# Designing a minibinder for a pyridoxamine 5'-phosphate oxidase domain protein

The target is a bacterial pyridoxamine 5'-phosphate oxidase N-terminal domain-containing protein.

Target sequence: MEEFKTAMGHLQEKFGNKDNLIGISTIALEPSTDGQPQPDARFVDAYYEDGAFYTVTYATTKKIQQITANPHVALCYVVDSFTATGRGENLGWVKAEKNLELAAKLREIFAEWYQDANNDEDPNTCILKVTLEQGLWNFPHEGRSTAIDFMAKTVVHKG

Starting binder sequence: SEEERQKLLRFFEHQLEKFIEAAKALLGAGLDDARVEALYSAIAGAIKSMHDEPLTPEQQAVFEEFLPKARERVRREFQ

Computed backbone of the complex, before any changes:
């Protein structure tokens, strides 16, 4: 419990209140030529809060279509070797009543480019939420790692 | 339109600065020409991936206009 609270505090310090450049992997709509599921991936700008990352995108993009069909995602952040698995959800239009407060926060966080990339009046402009399920934070210079189970609210330190 | 073209160019430029900041945290400076060119190429590809769809011919032209600016900016920061 206290170790989980401490870990969440460290994540907030690392990722909170800023625009984070994150790789997101999803499951493609079409399998590979051998019939196996195929991953797909891209970079996004993301806002972190309380065990979730948020981005603003369009409902017509590949990532939203893929997440709608299969919500399982993976995330990576290269600078501090944080990786995670999670579950994606399209929260809907940025101007939907339920999204007004969150969308205002995202416009603030992404202010440097938001107006260049997004048309809020387009009902396809939506918020993608990725709720983290399992995380691994490696600290190779310290010879240690921290595994986080966001669902069970447990932490395991290694090294 | 010209307005849409400029918005896209500014978006690429903003993302360039974010990738440079991340790369600077890992690499520092003083890279030789070959490593600077490789870094530029990797950043340009990553920025293109953020679009999450094939660029239209008009958007591709904007991206190609952006590329020499990105190359020079990366050289200035990392060489």
């Amino acid at each position: 419990m206290e170790e989980f609270k401490t870990a969440m505090g460290h994540l907030q310090e690392k990722f909170g209140n800023k625009d984070n450049l994150i790789g997101i992997s999803t499951i493609a709509l079409e399998p590979s030529t051998d019939g196996q599921p195929q991953p797909d991936a891209r970079f996004v700008d993301a806002y972190y809060e309380d065990g979730a990352f948020y981005t603003v995108t369009y409902a017509t993009t590949k990532k939203i279509q893929q997440i709608t069909a299969n919500p399982h995602v993976a995330l990576c952040y290269v600078v501090d070797s944080f990786t995670a698995t999670g579950r994606g959800e399209n929260l809907g239009w940025v101007k939907a009543e339920k999204n007004l407060e969150l969308a205002a926060k995202l416009r603030e966080i992404f202010a440097e480019w938001y107006q260049d990339a997004n048309n809020d009046e387009d009902p396809n402009t939506c918020i993608l939420k990725v709720t983290l399920e399992q995380g691994l934070w490696n600290f190779p210079h310290e010879g240690r790692s921290t595994a986080i189970d966001f669902m069970a609210k447990t932490v395991v330190h290694k090294g | 339109s010209e307005e849409e073209r400029q918005k896209l160019l500014r978006f690429f430029e903003h993302q360039l600065e974010k990738f440079i900041e991340a790369a600077k945290a890992l690499l520092g400076a003083g890279l030789d020409d070959a490593r600077v060119e490789a870094l530029y190429s990797a950043i340009a590809g990553a920025i293109k991936s953020m679009h999450d769809e094939p660029l239209t011919p008009e958007q591709q032209a904007v991206f190609e206009e952006f590329l020499p600016k990105a190359r020079e900016r990366v050289r200035r920061e990392f060489q």

All structures and effects on binding described here are computational predictions, not measurements.

## Helix 1 and the binding loop

Trial 1 introduces Arg10Lys + Phe19Ile into the binder's first helix, and the calculation strongly disfavors the pair. In the starting design, Arg10 forms a salt bridge with target Asp116, while Phe19 rests against target Leu21 and Phe43. Lysine keeps the charge and isoleucine the hydrophobicity, but both change the shape. The variant cannot be placed reliably on the target, so its contacts offer no explanation. The starting design remains the incumbent, the best so far and the basis for the next trial.

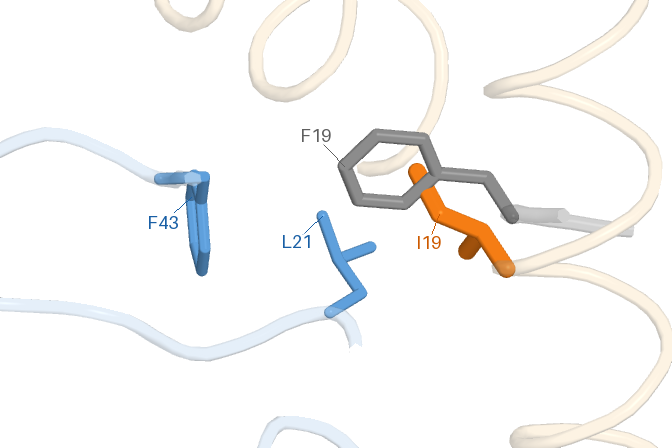
Phe19Ile beside target Leu21 and Phe43, with the old side chain in gray, the new one in orange and target residues in blue. The close-ups each come from a single predicted structure, whose polar contacts are dashed; a bond that most other predictions lack is treated as absent in the text.

Trial 2, Phe11Gln + Asp52Pro, ranks lower. Binder Asp52 sits in a loop, where it pairs with target Arg42 and Lys63 and hydrogen-bonds to the backbone of target Lys62 and Lys63. Proline merely touches target Thr61. On helix 1, Gln11 gains a hydrogen bond to the backbone of target Asp116 but gives up the phenyl ring's contact with target Trp113. Either loss could account for the result.

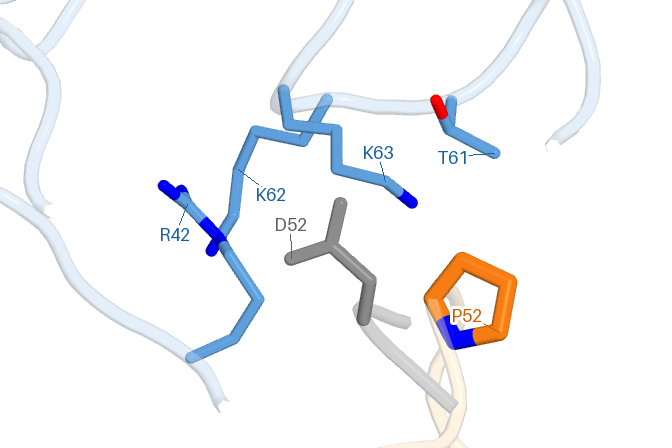
Asp52Pro with target Arg42, Thr61, Lys62 and Lys63.

Trial 3 makes Gln15Glu + Glu53Gln, and predicted binding is improved. Loop residue Glu53 only grazes the target, whereas Gln53 hydrogen-bonds to target Thr60 and lies against Thr61. Its neighbor Asp52 gains a main-chain hydrogen bond with target Lys62. On helix 1, Glu15 replaces a hydrogen bond to target Asp45 with a seemingly unfavorable approach of like charges. A better-seated loop may outweigh that repulsion, although neither substitution is tested alone. Both enter the incumbent.

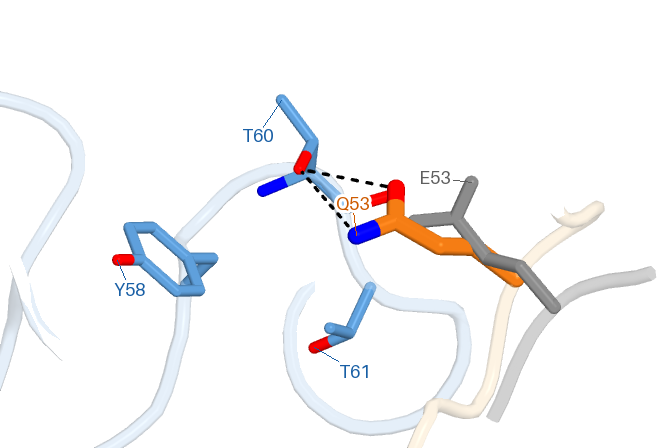
Glu53Gln with target Tyr58, Thr60 and Thr61.

## The helices around target Phe43

With Phe19Gln + Ala46Val in trial 4, the modelled interface deteriorates sharply. Val46, on the binder's second helix, keeps alanine's contact with target Phe43 and also reaches Leu21. Gln19, however, loses target Phe43 and scarcely meets Leu21, and binder His14 no longer packs against target Glu112 and Trp113. A polar amide is probably a poor replacement for a ring on this hydrophobic patch, though the bulkier valine may contribute.

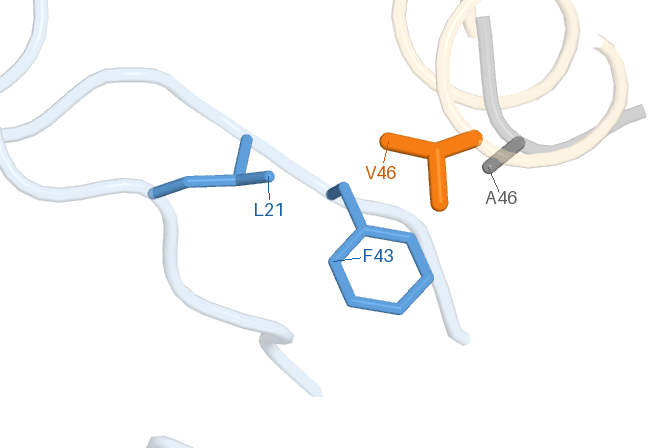
Ala46Val with target Leu21 and Phe43.

Trial 5 tests Met50Trp alone, which ranks far lower. Met50 extends from helix 2 onto Phe43 and Val44 in a target strand. Tryptophan keeps target Val44, reaches Trp113 and hydrogen-bonds to Asp45, but it leaves Phe43, and binder Ser49 loses its packing with target Arg42. The rigid indole seems to fit less well than flexible methionine. New contacts need not repay the loss of old ones.

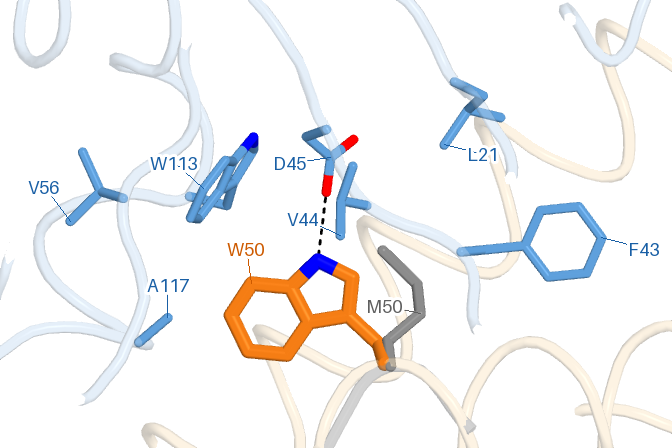
Met50Trp among target residues including Phe43, Val44, Asp45 and Trp113.

In trial 6, Gly45Ala is favored by the calculation. Neither residue at this helix 2 position makes lasting contact with the target, so the contacts do not explain the gain. Alanine has a higher helix propensity than glycine and may steady the segment carrying Met50. The substitution is carried forward.

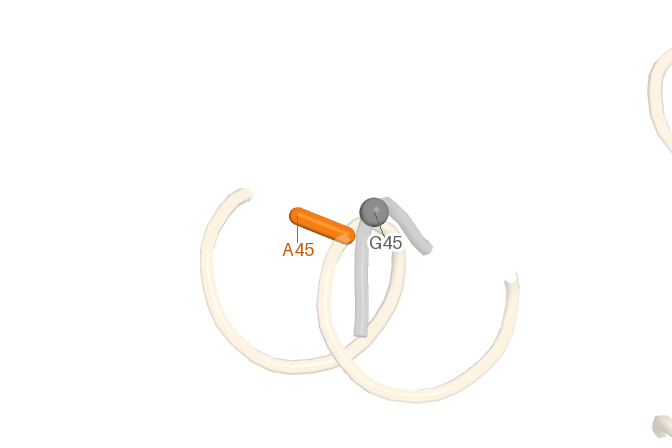
Gly45Ala on the binder, with no target residue near enough to be drawn.

Trial 7 combines Phe12Ala + Ala46Gly and is expected to enhance affinity. Position 12 on helix 1 has no persistent target partner before or after, and Gly46 only brushes target Phe43, against which alanine packed. No added contact accounts for the result. Removing bulk might let the helices settle differently, but neither substitution can be credited separately. The incumbent takes both.

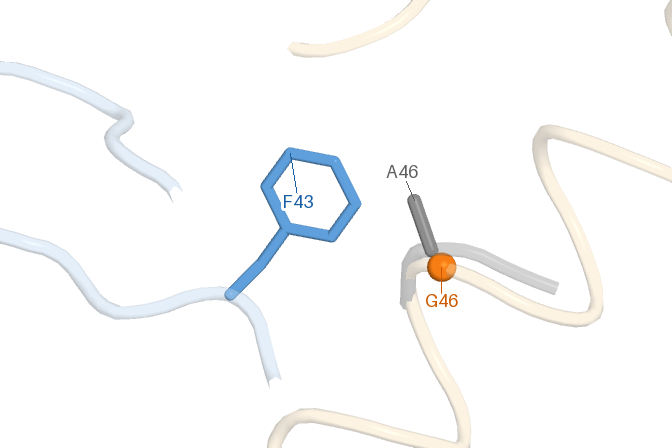
Ala46Gly beside target Phe43.

## Polar contacts of the loop and helix 1

Trial 8 makes Arg10Leu + Gln53Asn, and predicted binding is reduced. Leu10 still touches target Asp116 but cannot form arginine's salt bridge. In the loop, the shorter Asn53 hydrogen-bonds to the backbone of target Thr60 and Lys62, while binder Asp52 loses its main-chain bond to that lysine. The cost could lie in the missing charge, the rearranged loop or both.

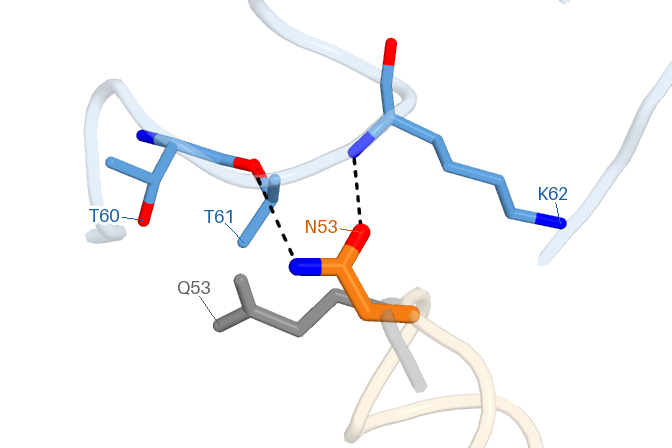
Gln53Asn with target Thr60, Thr61 and Lys62.

Glu15Lys + Asp52Gln, in trial 9, ranks far below the incumbent. Lys15 turns the like-charge approach to target Asp45 into a salt bridge, ordinarily an attractive change. Yet neutral Gln52 leaves the network around target Arg42, Lys62 and Lys63 for Val56 and Thr57, and binder Phe11 loses target Trp113. The new ion pair apparently cannot compensate for the displaced loop, and its own value remains unknown.

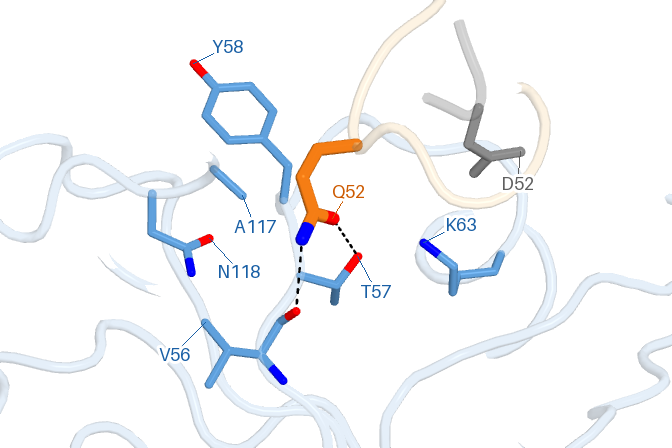
Asp52Gln, with the old binder laid onto the new pose, near target residues including Val56, Thr57 and Lys63.

Trial 10, Arg10Tyr + His14Asp, is heavily disfavored. In the incumbent, His14 on helix 1 lies against target Glu112 and Trp113 and hydrogen-bonds to the Glu112 backbone. The variant yields no trustworthy binding geometry to compare. One plausible reading is electrostatic: the pair removes a positive charge and adds a negative one opposite the target's acidic Glu112 and Asp116.

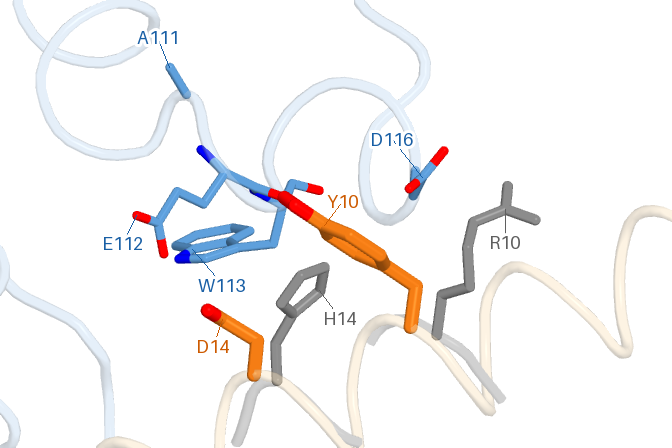
Arg10Tyr + His14Asp with target Ala111, Glu112, Trp113 and Asp116.

## The hydrophobic patch on the target strands

In trial 11, Lys7Arg + Met50Tyr is expected to reduce affinity greatly. Arg7 on helix 1 keeps lysine's contact with target Asp116 and adds a hydrogen bond to the backbone of Gln115. Tyr50 retains target Phe43 and Val44, reaches Leu21 and hydrogen-bonds to Asp45. These richer contacts do not readily explain the outcome. Binder His14 does shift from target Glu112 toward Asp45, which may mean that accommodating the ring disturbs its surroundings.

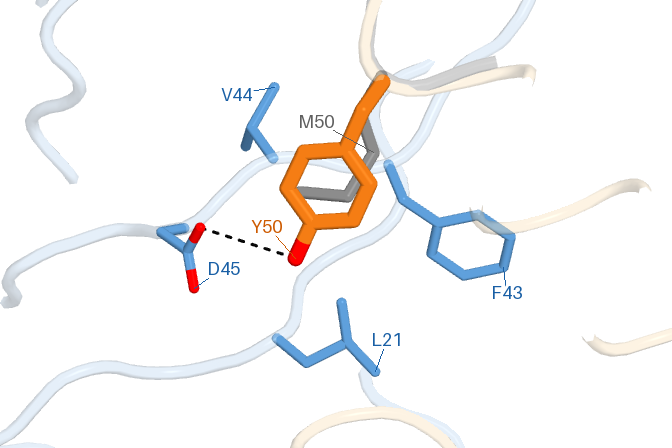
Met50Tyr with target Leu21, Phe43, Val44 and Asp45.

Trial 12 pairs Phe19Tyr + Met50Ile, and the modelled interface deteriorates markedly. Tyr19 preserves the contacts with target Leu21 and Phe43, though it brings a hydroxyl to a nonpolar surface. Ile50 keeps target Phe43 but loses Val44, perhaps because its branched side chain lacks methionine's reach. Binder Gln53 also slips off target Thr61. Even conservative substitutions can be costly in combination.

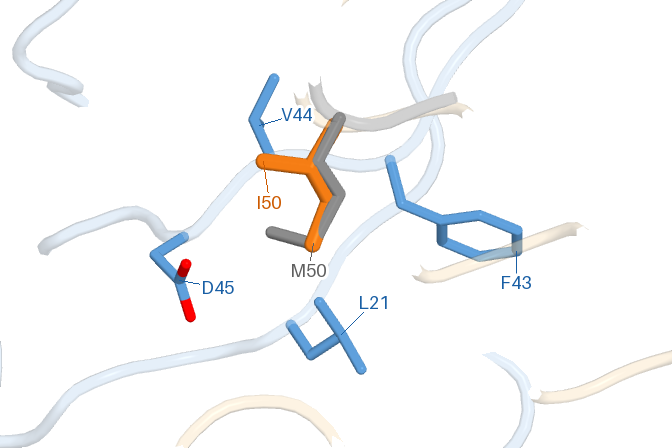
Met50Ile with target Leu21, Phe43, Val44 and Asp45.

## The basic site at target Arg42 and Lys63

Trial 13 makes the single substitution Asp52Asn, and predicted binding is greatly reduced. Asparagine is nearly the size of aspartate but has no charge. The salt bridges to target Arg42 and Lys63 and the bonds to the target backbone give way to just a hydrogen bond with Arg42. Binder Gln53 also loses its hydrogen bond to target Thr60. Because shape changes so little, the comparison points to the carboxylate as the loop's anchor.

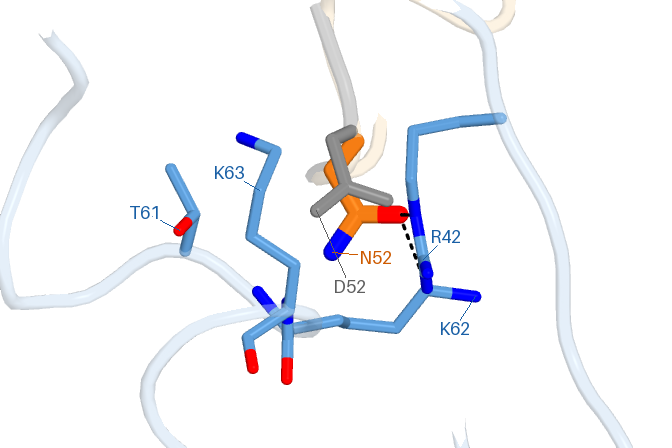
Asp52Asn with target Arg42, Thr61, Lys62 and Lys63.

Trial 14 tests Lys18His + Asp52Asn, which ranks much lower than the incumbent. Lys18 on helix 1 forms salt bridges with target Asp19 and Asp45, and histidine replaces these with hydrogen bonds and packing. Asn52 now engages target Thr57 and Thr61 without the basic residues. Since Asp52Asn alone produces a large predicted loss, little can be concluded about His18.

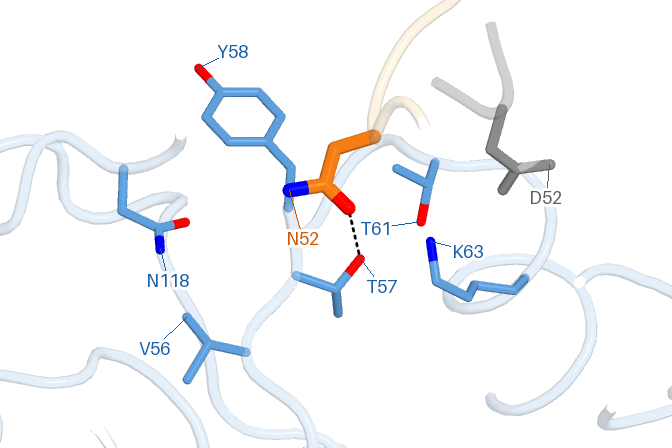
Asp52Asn, with the old binder laid onto the new pose, near target residues including Thr57, Thr61 and Lys63.

## The nonpolar surface and its margins

Trial 15 introduces Glu15Tyr + Phe19Val, a pair strongly disfavored by the calculation. Tyrosine removes the negative charge near target Asp45, while valine shortens the side chain that spans target Leu21 and Phe43. No dependable model of the complex emerges. Lost packing at position 19 would agree with earlier trials, but crowding by Tyr15 cannot be excluded.

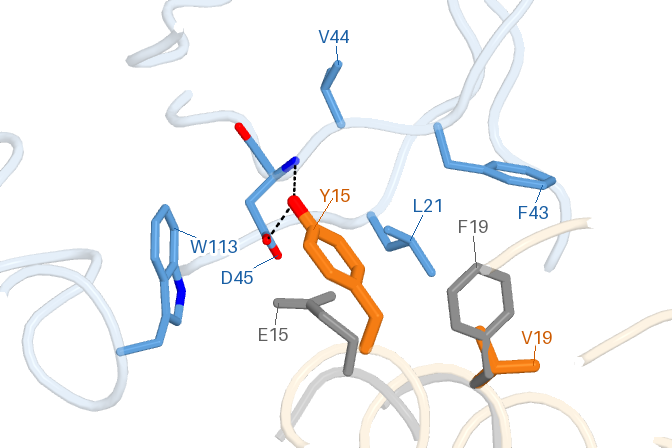
Glu15Tyr + Phe19Val with target Leu21, Phe43, Val44, Asp45 and Trp113.

With Met50Trp + Gln53Gly in trial 16, predicted binding falls steeply. Trp50 abandons target Phe43 and Val44 for Ala117. Gly53 has no side chain to engage target Thr60 and Thr61, and binder Leu26 loses target Val79. The result is consistent with the tryptophan's apparent misfit in trial 5, possibly compounded by a looser loop.

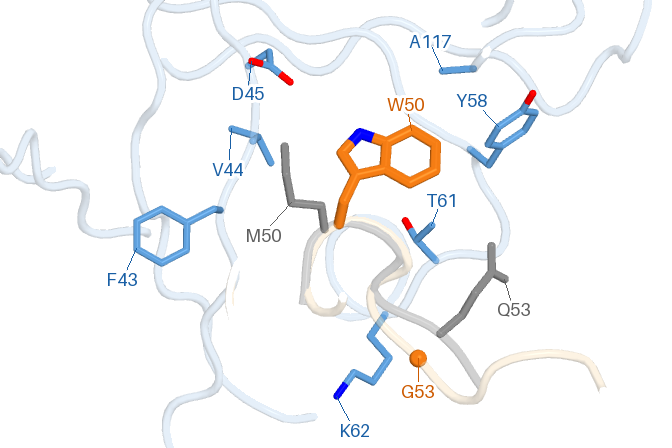
Met50Trp + Gln53Gly with target residues including Phe43, Val44, Thr61, Lys62 and Ala117.

Trial 17 isolates Phe19Leu, and the design ranks far lower. Leucine still meets target Leu21 but no longer reaches Phe43, and a new contact between binder Met50 and target Leu21 does not make up the difference. Hydrophobicity alone therefore seems insufficient here. The site appears to prefer the length and flat face of a phenyl ring.

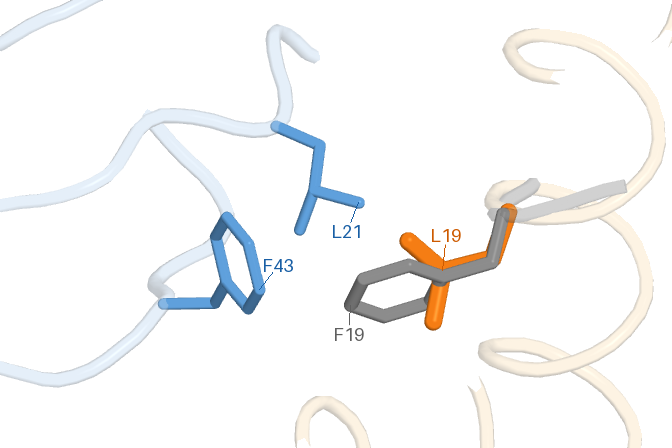
Phe19Leu with target Leu21 and Phe43.

Trial 18, Leu26Met, leaves predicted binding essentially unchanged. Leu26, farther along helix 1, touches Val79 in a target loop, whereas methionine touches the adjacent Val78. The exchange of similar nonpolar contacts suggests some tolerance at this position. The incumbent keeps leucine.

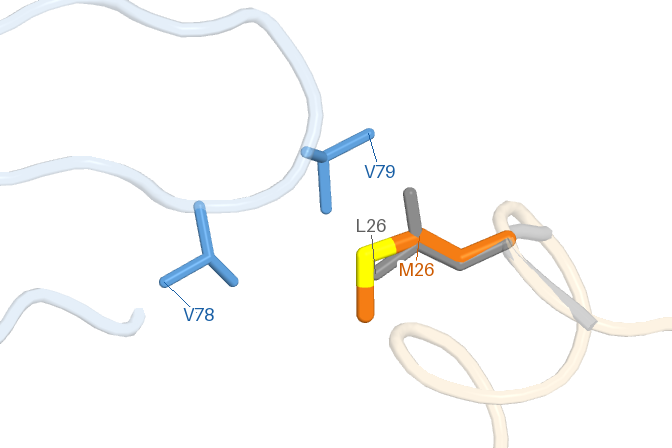
Leu26Met with target Val78 and Val79.

## The interface as a whole

The best design is the incumbent established in trial 7, carrying Phe12Ala + Gln15Glu + Gly45Ala + Ala46Gly + Glu53Gln. It ranks far higher than the starting design, and its interface is predicted with confidence.

Final binder sequence: SEEERQKLLRFAEHELEKFIEAAKALLGAGLDDARVEALYSAIAAGIKSMHDQPLTPEQQAVFEEFLPKARERVRREFQ

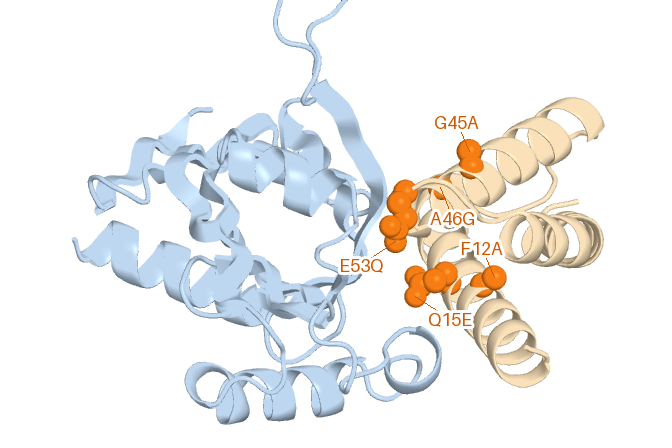
The final complex, with the target in pale blue, the binder in pale orange and side chains that differ from the start as orange spheres.

The predictions favor a binder built around Phe19, Met50 and Asp52, each supported by a single-substitution trial. Position 19 calls for a phenyl ring across target Leu21 and Phe43, position 50 for a long, flexible nonpolar chain over target Phe43 and Val44, and position 52 for a carboxylate at target Arg42 and Lys63.

Evidence for the surrounding residues comes from paired substitutions and is less certain. It favors glutamine at 53 against target Thr60 and Thr61, and retaining Phe11 and His14 beside target Trp113. Positive side chains at 10 and 18 complement the target's aspartates. Small residues are favored at 12 and 46 together, as is alanine at 45 on its own, although these make little or no target contact. Position 26 accepts leucine or methionine.

The predictions argue against neutralizing Asp52, replacing Met50 with an aromatic or β-branched residue, making Phe19 smaller or more polar, and stripping positive charge from the binder opposite target Asp116. In these trials, contacts gained elsewhere never offset the predicted cost of a variant that replaces Phe19, Met50 or Asp52.